# Designing a minibinder for a Bacillus DUF3168 protein

Our target is a DUF3168 domain-containing protein from Bacillus.

Target sequence: MKKLIQGVHEMLIDCVGTPLNIDVFYREADEENIKLPYLVYNSQSDSSLYKYKEDFTFTVELWGIDEHYGLLDEATDRIKKCINDNILHDCCSPLLVSSRFVSRMDVPVEDQRLRSKEVRFRVSYYE

Starting binder: SSFERLLERHLEVIREGGPYAEFHVRDLVELVRDYPDNVSERARELKREALEFAREHGFEIDDQ

Predicted structure:
């Protein structure tokens, strides 16, 4: 589990964080020191003990203001490409993992100055 | 590519012939079917080898 999260974090840094200069956080961002844009992600298990693999759903939240609209779209496109290319398999080496894109959406936000996008993807981990 | 390395790892598990070999064949075939933009000549060869293993062991695999 730790190696899986480390690999997902590395993938998000390589695909989004570094090229787009977007801070990447696991579970929660530090609100006192947060700058926009940023990315925060979390996971939940979908696994069954009777299966040869474990499945996890990852949810990525992208946050920014109006000027980041195009940047957040580009971040989403990059995540989808990296997931579909299974870059995660290399990031999680030597674990056997695969990934599948699930969904993307614009998230309504009460504060009209903010923009938010959500991306979901599924990761299969084979023991 | 990362995709090819993923398929190679599935095939390694298949060749070990353990209780989950059939499921790994199905997963490999699905990956090749679902990500056609990633399919190289090497990926097609890996799929063929997985299907040959399935035939030799009586696994029924839907590769559509």
């Amino acid at each position: 589990m730790k190696k899986l999260i480390q690999g997902v974090h590395e993938m998000l840094i390589d695909c989004v964080g570094t090229p787009l200069n977007i801070d990447v956080f696991y579970r929660e961002a530090d609100e006192e020191n947060i700058k926009l844009p940023y990315l925060v992600y979390n996971s939940q298990s979908d696994s069954s003990l009777y299966k040869y693999k474990e499945d996890f759903t990852f949810t990525v939240e992208l946050w920014g203001i109006d000027e980041h609209y195009g940047l957040l779209d580009e971040a989403t496109d990059r995540i989808k490409k990296c997931i579909n290319d299974n870059i995660l398999h290399d990031c999680c080496s030597p674990l056997l993992v695969s990934s599948r894109f699930v969904s993307r959406m614009d998230v309504p936000v009460e504060d009209q100055r903010l923009r938010s996008k959500e991306v979901r993807f599924r990761v299969s981990y084979y023991e | 590519s990362s995709f090819e390395r993923l398929l190679e790892r599935h095939l390694e598990v298949i060749r070990e012939g353990g209780p989950y070999a059939e499921f790994h064949v199905r997963d490999l075939v699905e990956l090749v079917r679902d990500y056609p933009d990633n399919v190289s000549e090497r990926a097609r060869e890996l799929k063929r080898e997985a299907l040959e293993f399935a035939r030799e062991h009586g696994f029924e695999i839907d590769d559509q």

All the structures and binding effects we discuss are computed predictions, not measurements.

## S2H/F23S/D27P

We begin with three binder residues. Ser2, in the first helix, touches target Ile87 and hydrogen-bonds to Asp90. In the second helix, Phe23 rests on target Tyr52, while Asp27 hydrogen-bonds to target Tyr52 and Tyr126 and forms a salt bridge with Lys53.

This mutant underperforms the starting design badly in silico, with no reliable pose. Proline in a helix is a natural suspect, but we cannot separate the substitutions.

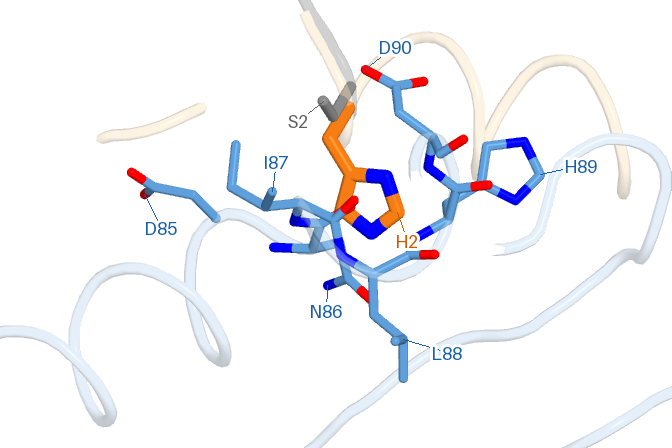
S2H overlaid on the earlier pose near target Ile87 and Asp90, with the old side chain gray, the new one orange and target residues blue. Throughout, dashed lines are the polar contacts of just the one model drawn; the description keeps to bonds found in a majority of the models.

## R5Y

The starting design remains the incumbent, our best so far. Its Arg5, in the first helix, forms a salt bridge with target Asp90.

Tyrosine here underperforms by a wide margin in silico, and the model cannot place the binder with confidence. Since this is a lone substitution, the lost charge pair is a likely cause.

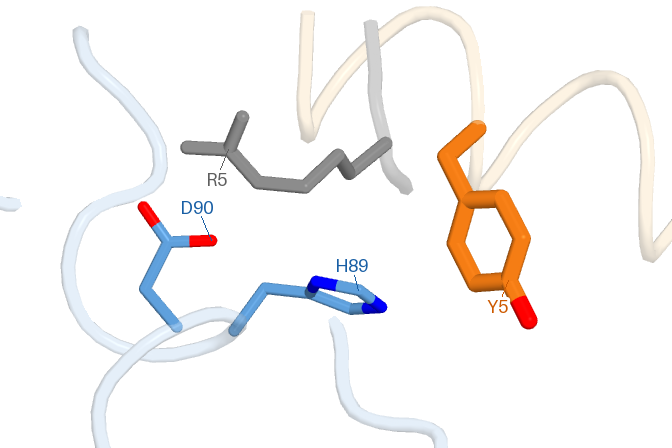
R5Y beside target His89 and Asp90.

## L6M/F23Y/L31K

Binder Leu6 nestles against target Asn86, His89 and Ser98. Phe23 lies on target Tyr52, and Leu31, further along the second helix, grazes target Asn86.

In silico, the mutant is about level with the incumbent, which stays. Met6 and Tyr23 keep their predecessors' partners, as conservative replacements often do. Lys31 adds hydrogen bonds to target Ser98 and Tyr126, without a net predicted benefit.

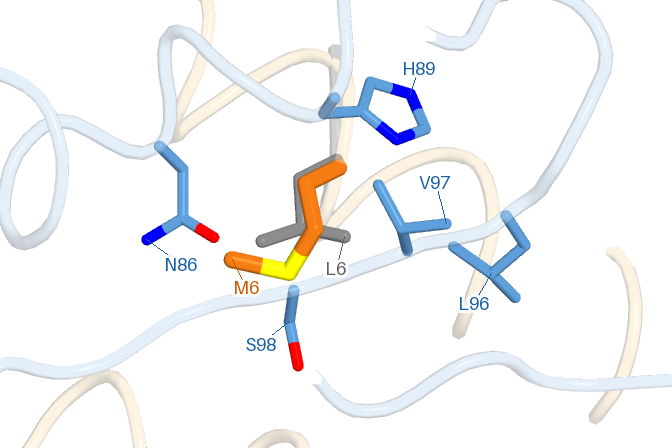
L6M among target Asn86, His89 and Ser98.

## D27E/E30W/Y35H

Binder Asp27 engages target Tyr52, Lys53 and Tyr126, and Glu30 brushes target Arg100. In the loop beyond, the binder's Tyr35 leans on target Asn84 and hydrogen-bonds to the Ser99 backbone.

The result is a tie in silico, so nothing carries forward. Glu27 loses target Tyr52 but retains Lys53 and Tyr126, while Trp30 only skims target Tyr50. His35 keeps the tyrosine's contacts and adds a hydrogen bond to target Asn86. Preserving the charge at 27 may help explain the tolerance.

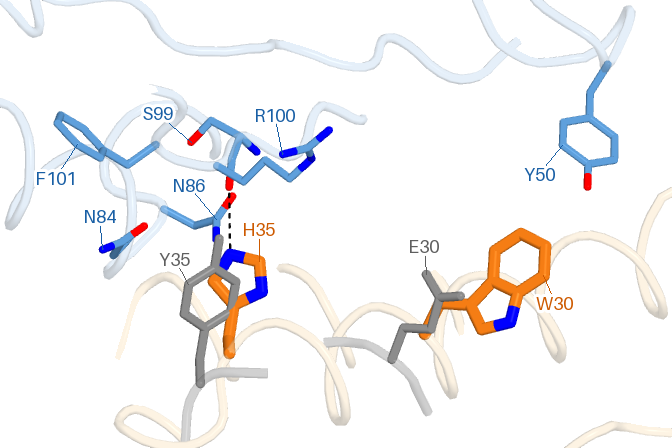
Y35H and E30W with target Tyr50, Asn84, Asn86 and Ser99.

## S2A

Binder Ser2 touches target Ile87 and offers its hydroxyl to Asp90.

Alanine performs much the same in silico, and we keep the incumbent. Ala2 still meets target Ile87, so the hydrogen bond appears dispensable.

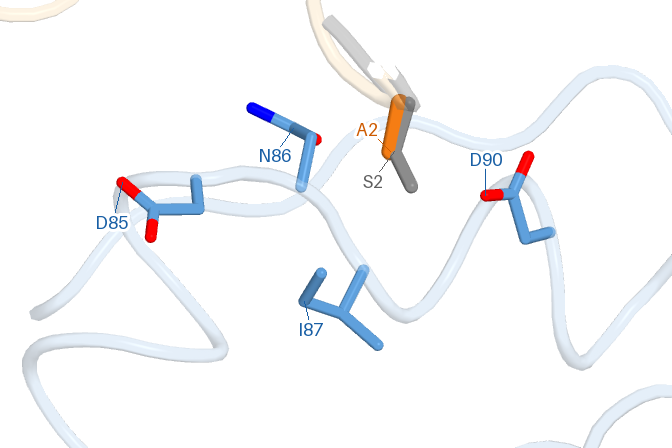
S2A near target Ile87 and Asp90.

## R5N/H24F/D27N

Binder Arg5 pairs with target Asp90, and Asp27 with target Lys53. His24, in the binder's second helix, lies against target Tyr52 and Tyr126.

This combination plainly underperforms in silico. Both salt bridges disappear, with Asn5 hardly reaching the target. Phe24 and Asn27 hold on to target Tyr126 but give up Tyr52. The missing charges probably matter, though we cannot apportion the loss.

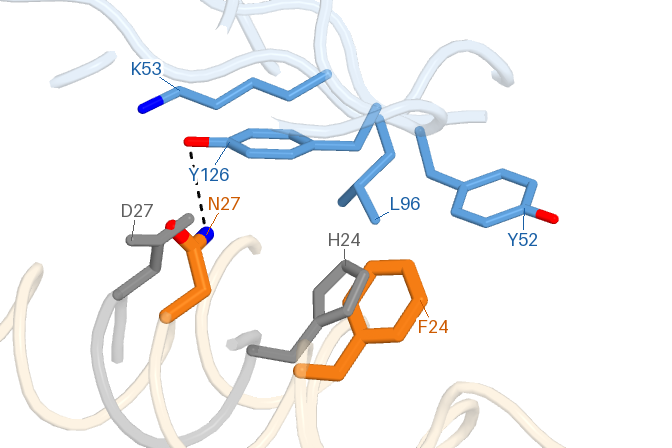
D27N and H24F with target Tyr52, Lys53 and Tyr126.

## S2H/L6I/R9Y

These all lie along the binder's first helix. Ser2 meets target Ile87 and Asp90, and Leu6 meets target Asn86, His89 and Ser98. Arg9 stretches across target His89 and Leu96 and hydrogen-bonds to the Pro94 backbone.

We see it underperform severely in silico, without a trustworthy pose. Tyrosine may be unable to copy arginine's flexible reach, but any of the three could be responsible.

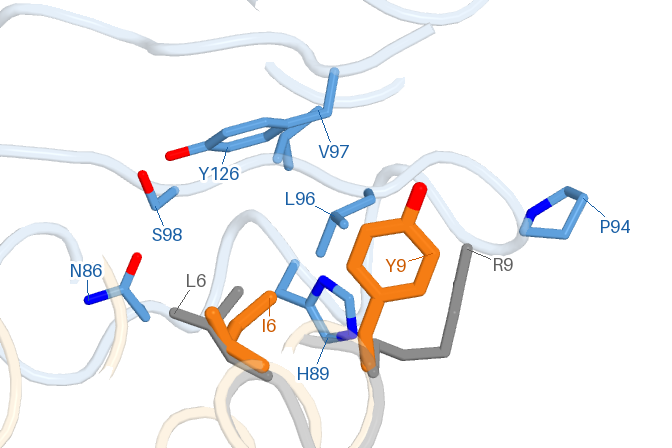
R9Y and L6I overlaid on the earlier pose, near target His89, Pro94, Leu96 and Ser98.

## D34W

Binder Asp34, at the end of the second helix, forms a salt bridge with target Arg100.

Tryptophan makes little difference in silico and is not adopted. Its ring lies against target Arg100, and binder Leu31 now meets target Ser98. Aromatic rings pair well with arginine, so one favorable contact may simply replace another.

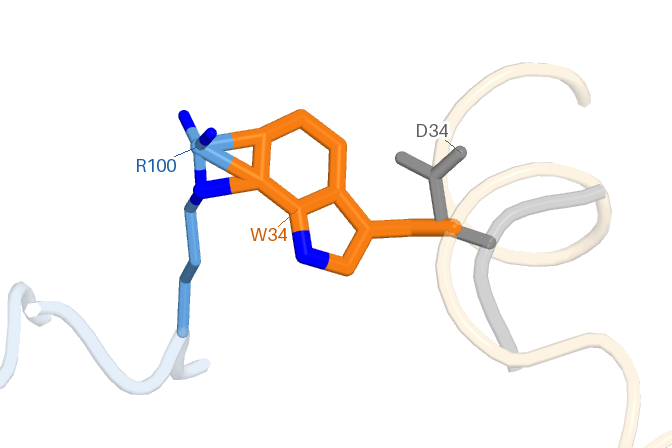
D34W beside target Arg100.

## S2A/Y35H/N38T

Binder Ser2 contacts target Ile87 and Asp90. In the binder's loop, Tyr35 touches target Asn84 and bonds to the Ser99 backbone, while Asn38 hydrogen-bonds to the backbone of target Asn84.

The mutant outperforms in silico and becomes the incumbent, with all three substitutions carried forward. Ala2 keeps target Ile87, His35 only grazes target Asn84, and Thr38 has no lasting partner. Elsewhere, binder Leu31 gains target Ser98 and Pro36 gains target Asn84, although binder Asp37 approaches the like-charged target Asp85.

These contacts do not readily explain the gain. S2A alone was neutral, and neither loop substitution has been isolated.

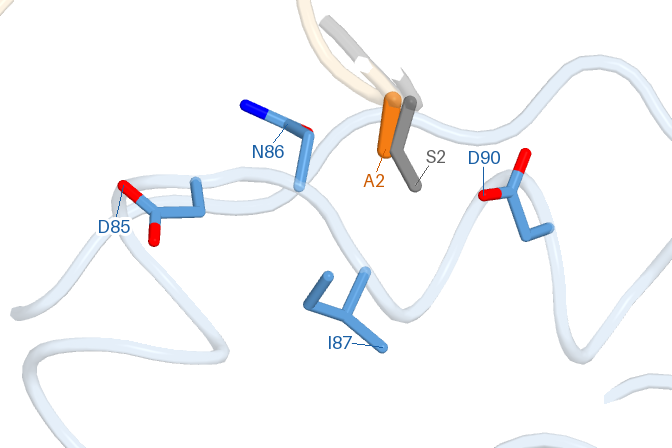
S2A with target Asp85, Asn86, Ile87 and Asp90.

## F23N

In the new incumbent, Phe23 rests on two target rings, Tyr50 and Tyr52.

Asparagine roughly matches it in silico, and the incumbent stands. Asn23 retains only target Tyr52, while small shifts bring binder Phe3 to target Asn86 and His35 to the target's Ser99 backbone. Apparently position 23 does not need an aromatic ring.

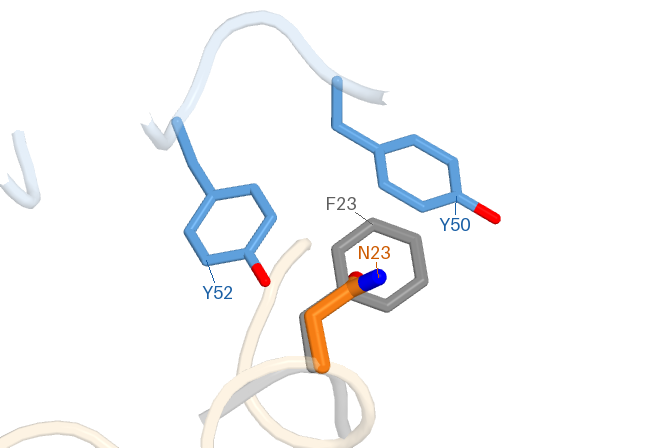
F23N beside target Tyr50 and Tyr52.

## F23L

We change the same binder phenylalanine, which lies on target Tyr50 and Tyr52.

Leucine clearly outperforms in silico and joins the incumbent. Leu23 contacts target Tyr50, Lys53 and Tyr126. Binder Arg26 now lies against target Tyr50 and hydrogen-bonds to it, while Asp27 lets go of target Tyr52. A compact nonpolar side chain may reach a patch that neither the rigid ring nor polar asparagine fills as well.

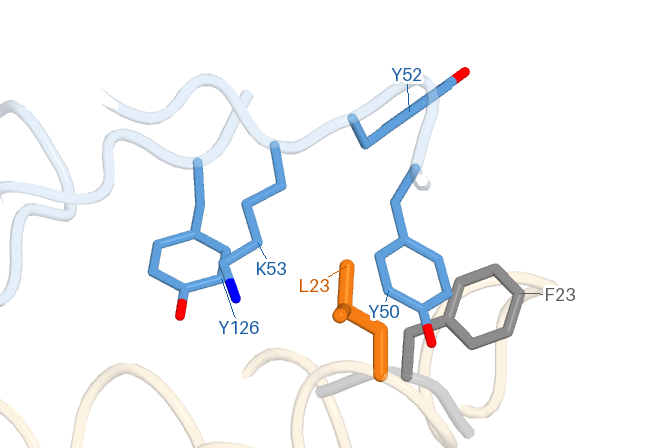
F23L among target Tyr50, Tyr52, Lys53 and Tyr126.

## A2Q/R5Q/L23Y

Binder Ala2 touches target Ile87, Arg5 pairs with target Asp90, and Leu23 sits among target Tyr50, Lys53 and Tyr126.

In silico, this mutant underperforms heavily and yields no dependable pose. Tyr23 was tolerated in an earlier background, so suspicion falls more on the lost charge at 5, though nothing here isolates it.

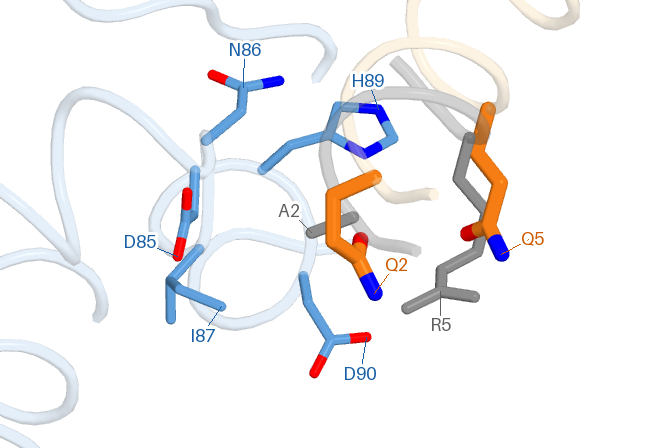
A2Q and R5Q near target Ile87, His89 and Asp90.

## L6V/Y20N/H35N

Binder Leu6 reaches target Asn86, His89 and Ser98. Tyr20, in the loop between the first two helices, rests on target Tyr52. His35 hydrogen-bonds to the target's Asn84 backbone in this incumbent.

The mutant distinctly underperforms in silico. Val6 no longer reaches target Ser98, Asn20 still touches target Tyr52, and Asn35 meets target Asn84 without that hydrogen bond. Binder Glu30 and Asp34 gain salt bridges to target Arg100, but these seem not to compensate for the smaller side chains.

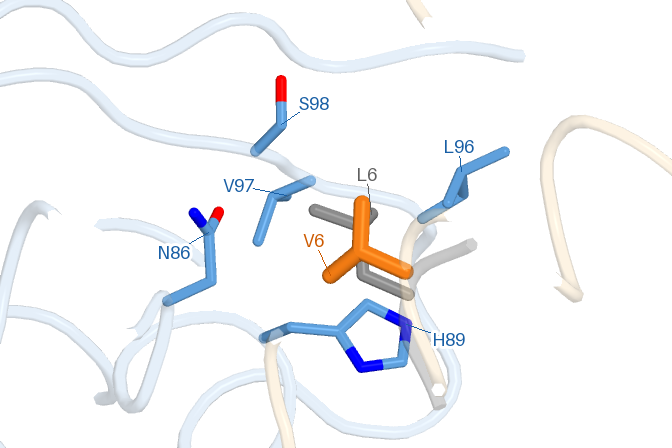
L6V with target Asn86, His89 and Ser98.

## H24E

Binder His24 lies against target Tyr126.

Glutamate alone underperforms drastically in silico, leaving no credible pose. A negative charge probably fits poorly against that ring, particularly one helical turn from the binder's own Asp27.

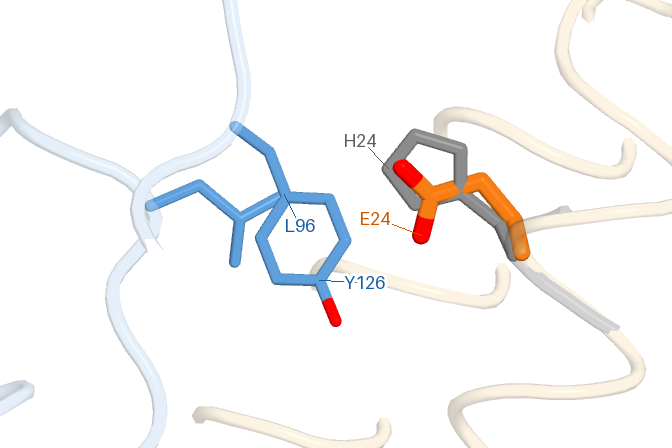
H24E overlaid on the earlier pose, beside target Leu96 and Tyr126.

## L6I/H24T/L31Q

Binder Leu6 and Leu31 both touch target Ser98, with Leu6 also meeting Asn86 and His89. His24 contacts target Tyr126.

Together, the substitutions underperform by a large margin in silico, and the binder's placement is uncertain. Isoleucine and threonine branch close to the backbone, which may strain the helices or spoil their fit. We cannot single out one cause.

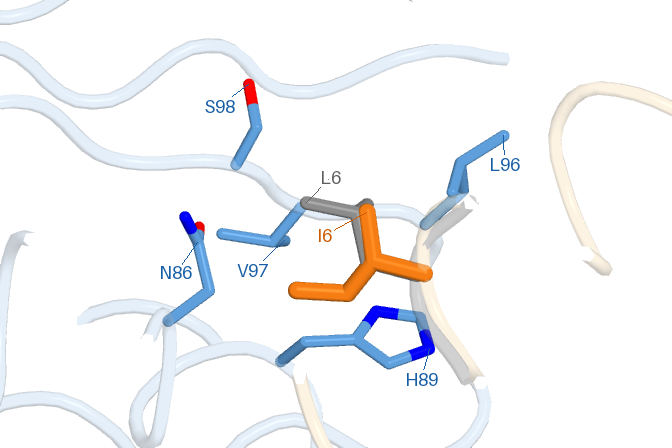
L6I overlaid on the earlier pose, near target Asn86, His89 and Ser98.

## R5K/L23M/L31I

Binder Arg5 pairs with target Asp90, Leu23 contacts target Tyr50, Lys53 and Tyr126, and Leu31 touches target Ser98.

The mutant sharply underperforms in silico, with no convincing pose. Each substitution is conservative, and lysine even keeps the charge. Exact shape may therefore matter at one or more of these positions.

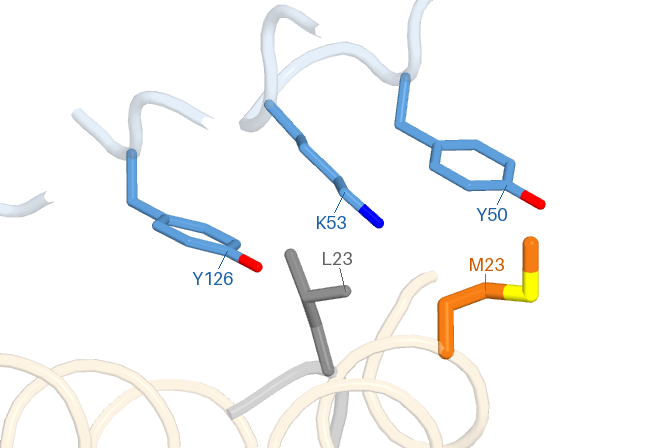
L23M among target Tyr50, Lys53 and Tyr126.

## H24I/R26F/H35T

Binder His24 rests on target Tyr126, Arg26 lies along target Tyr50 and hydrogen-bonds to it, and His35 bonds to the target's Asn84 backbone.

Here the mutant underperforms greatly in silico, and no pose is secure enough to interpret. Phenylalanine cannot supply arginine's hydrogen bond, and isoleucine lacks histidine's flat ring; either could contribute.

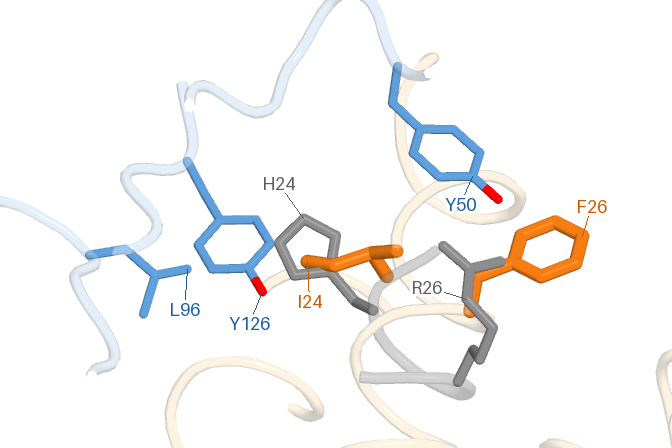
H24I and R26F overlaid on the earlier pose, with target Tyr50, Leu96 and Tyr126.

## L6F/R26M/P36S

Binder Leu6 meets target Asn86, His89 and Ser98. Arg26 engages target Tyr50, and the binder loop's Pro36 rests on target Asn84.

This mutant underperforms substantially in silico. Phe6 trades target Asn86 for Leu96, Val97 and Tyr126, while Met26 and Ser36 make no stable target contacts. Binder Leu23 shifts from target Lys53 and Tyr126 toward Tyr52. The larger ring may displace the second helix, though the lost contacts at 26 and 36 could matter as much.

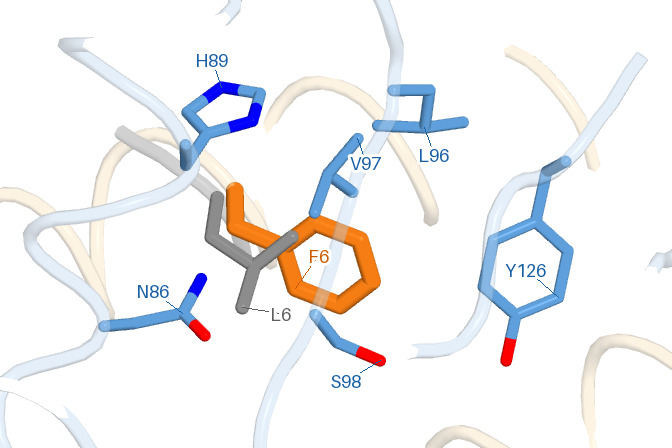
L6F among target His89, Leu96, Val97, Ser98 and Tyr126.

## What the predictions favor

The best design carries S2A/F23L/Y35H/N38T. It outperforms the start by a wide margin in silico, with a confidently predicted interface.

Final binder: SAFERLLERHLEVIREGGPYAELHVRDLVELVRDHPDTVSERARELKREALEFAREHGFEIDDQ

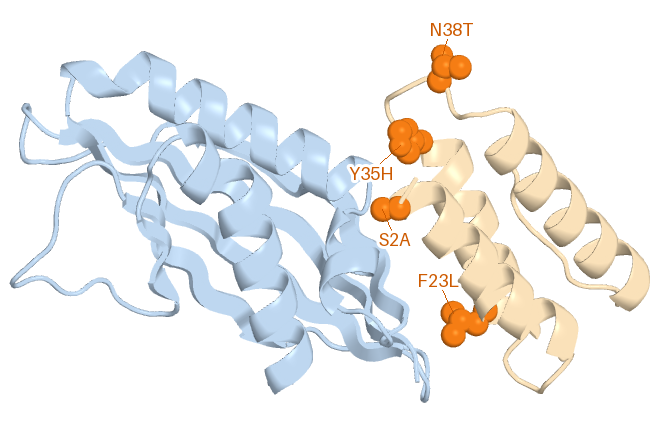
The whole final complex, with the target pale blue, the binder pale orange and the changed side chains as orange spheres.

On the binder's first helix, the predictions favor Arg5 opposite target Asp90 and Arg9 across target His89 and Leu96. Between them, position 6 suits a medium-sized nonpolar residue, leucine or possibly methionine, reaching target Ser98. Alanine suffices at 2.

The other main patch surrounds target Tyr126, which binder His10, Leu23, His24 and Asp27 all contact. The predictions favor leucine at 23, histidine at 24 and an acid at 27 for target Lys53. Binder Tyr20 and Arg26 cover target Tyr52 and Tyr50. Further along, binder Leu31 meets target Ser98, and His35 and Pro36 meet target Asn84, while position 34 appears more permissive.

The clearest things to avoid are tyrosine at 5 and glutamate at 24, each costly on its own in silico. Every other replacement at those positions also underperforms, as do valine, isoleucine and phenylalanine at 6, but that evidence comes only from combined substitutions.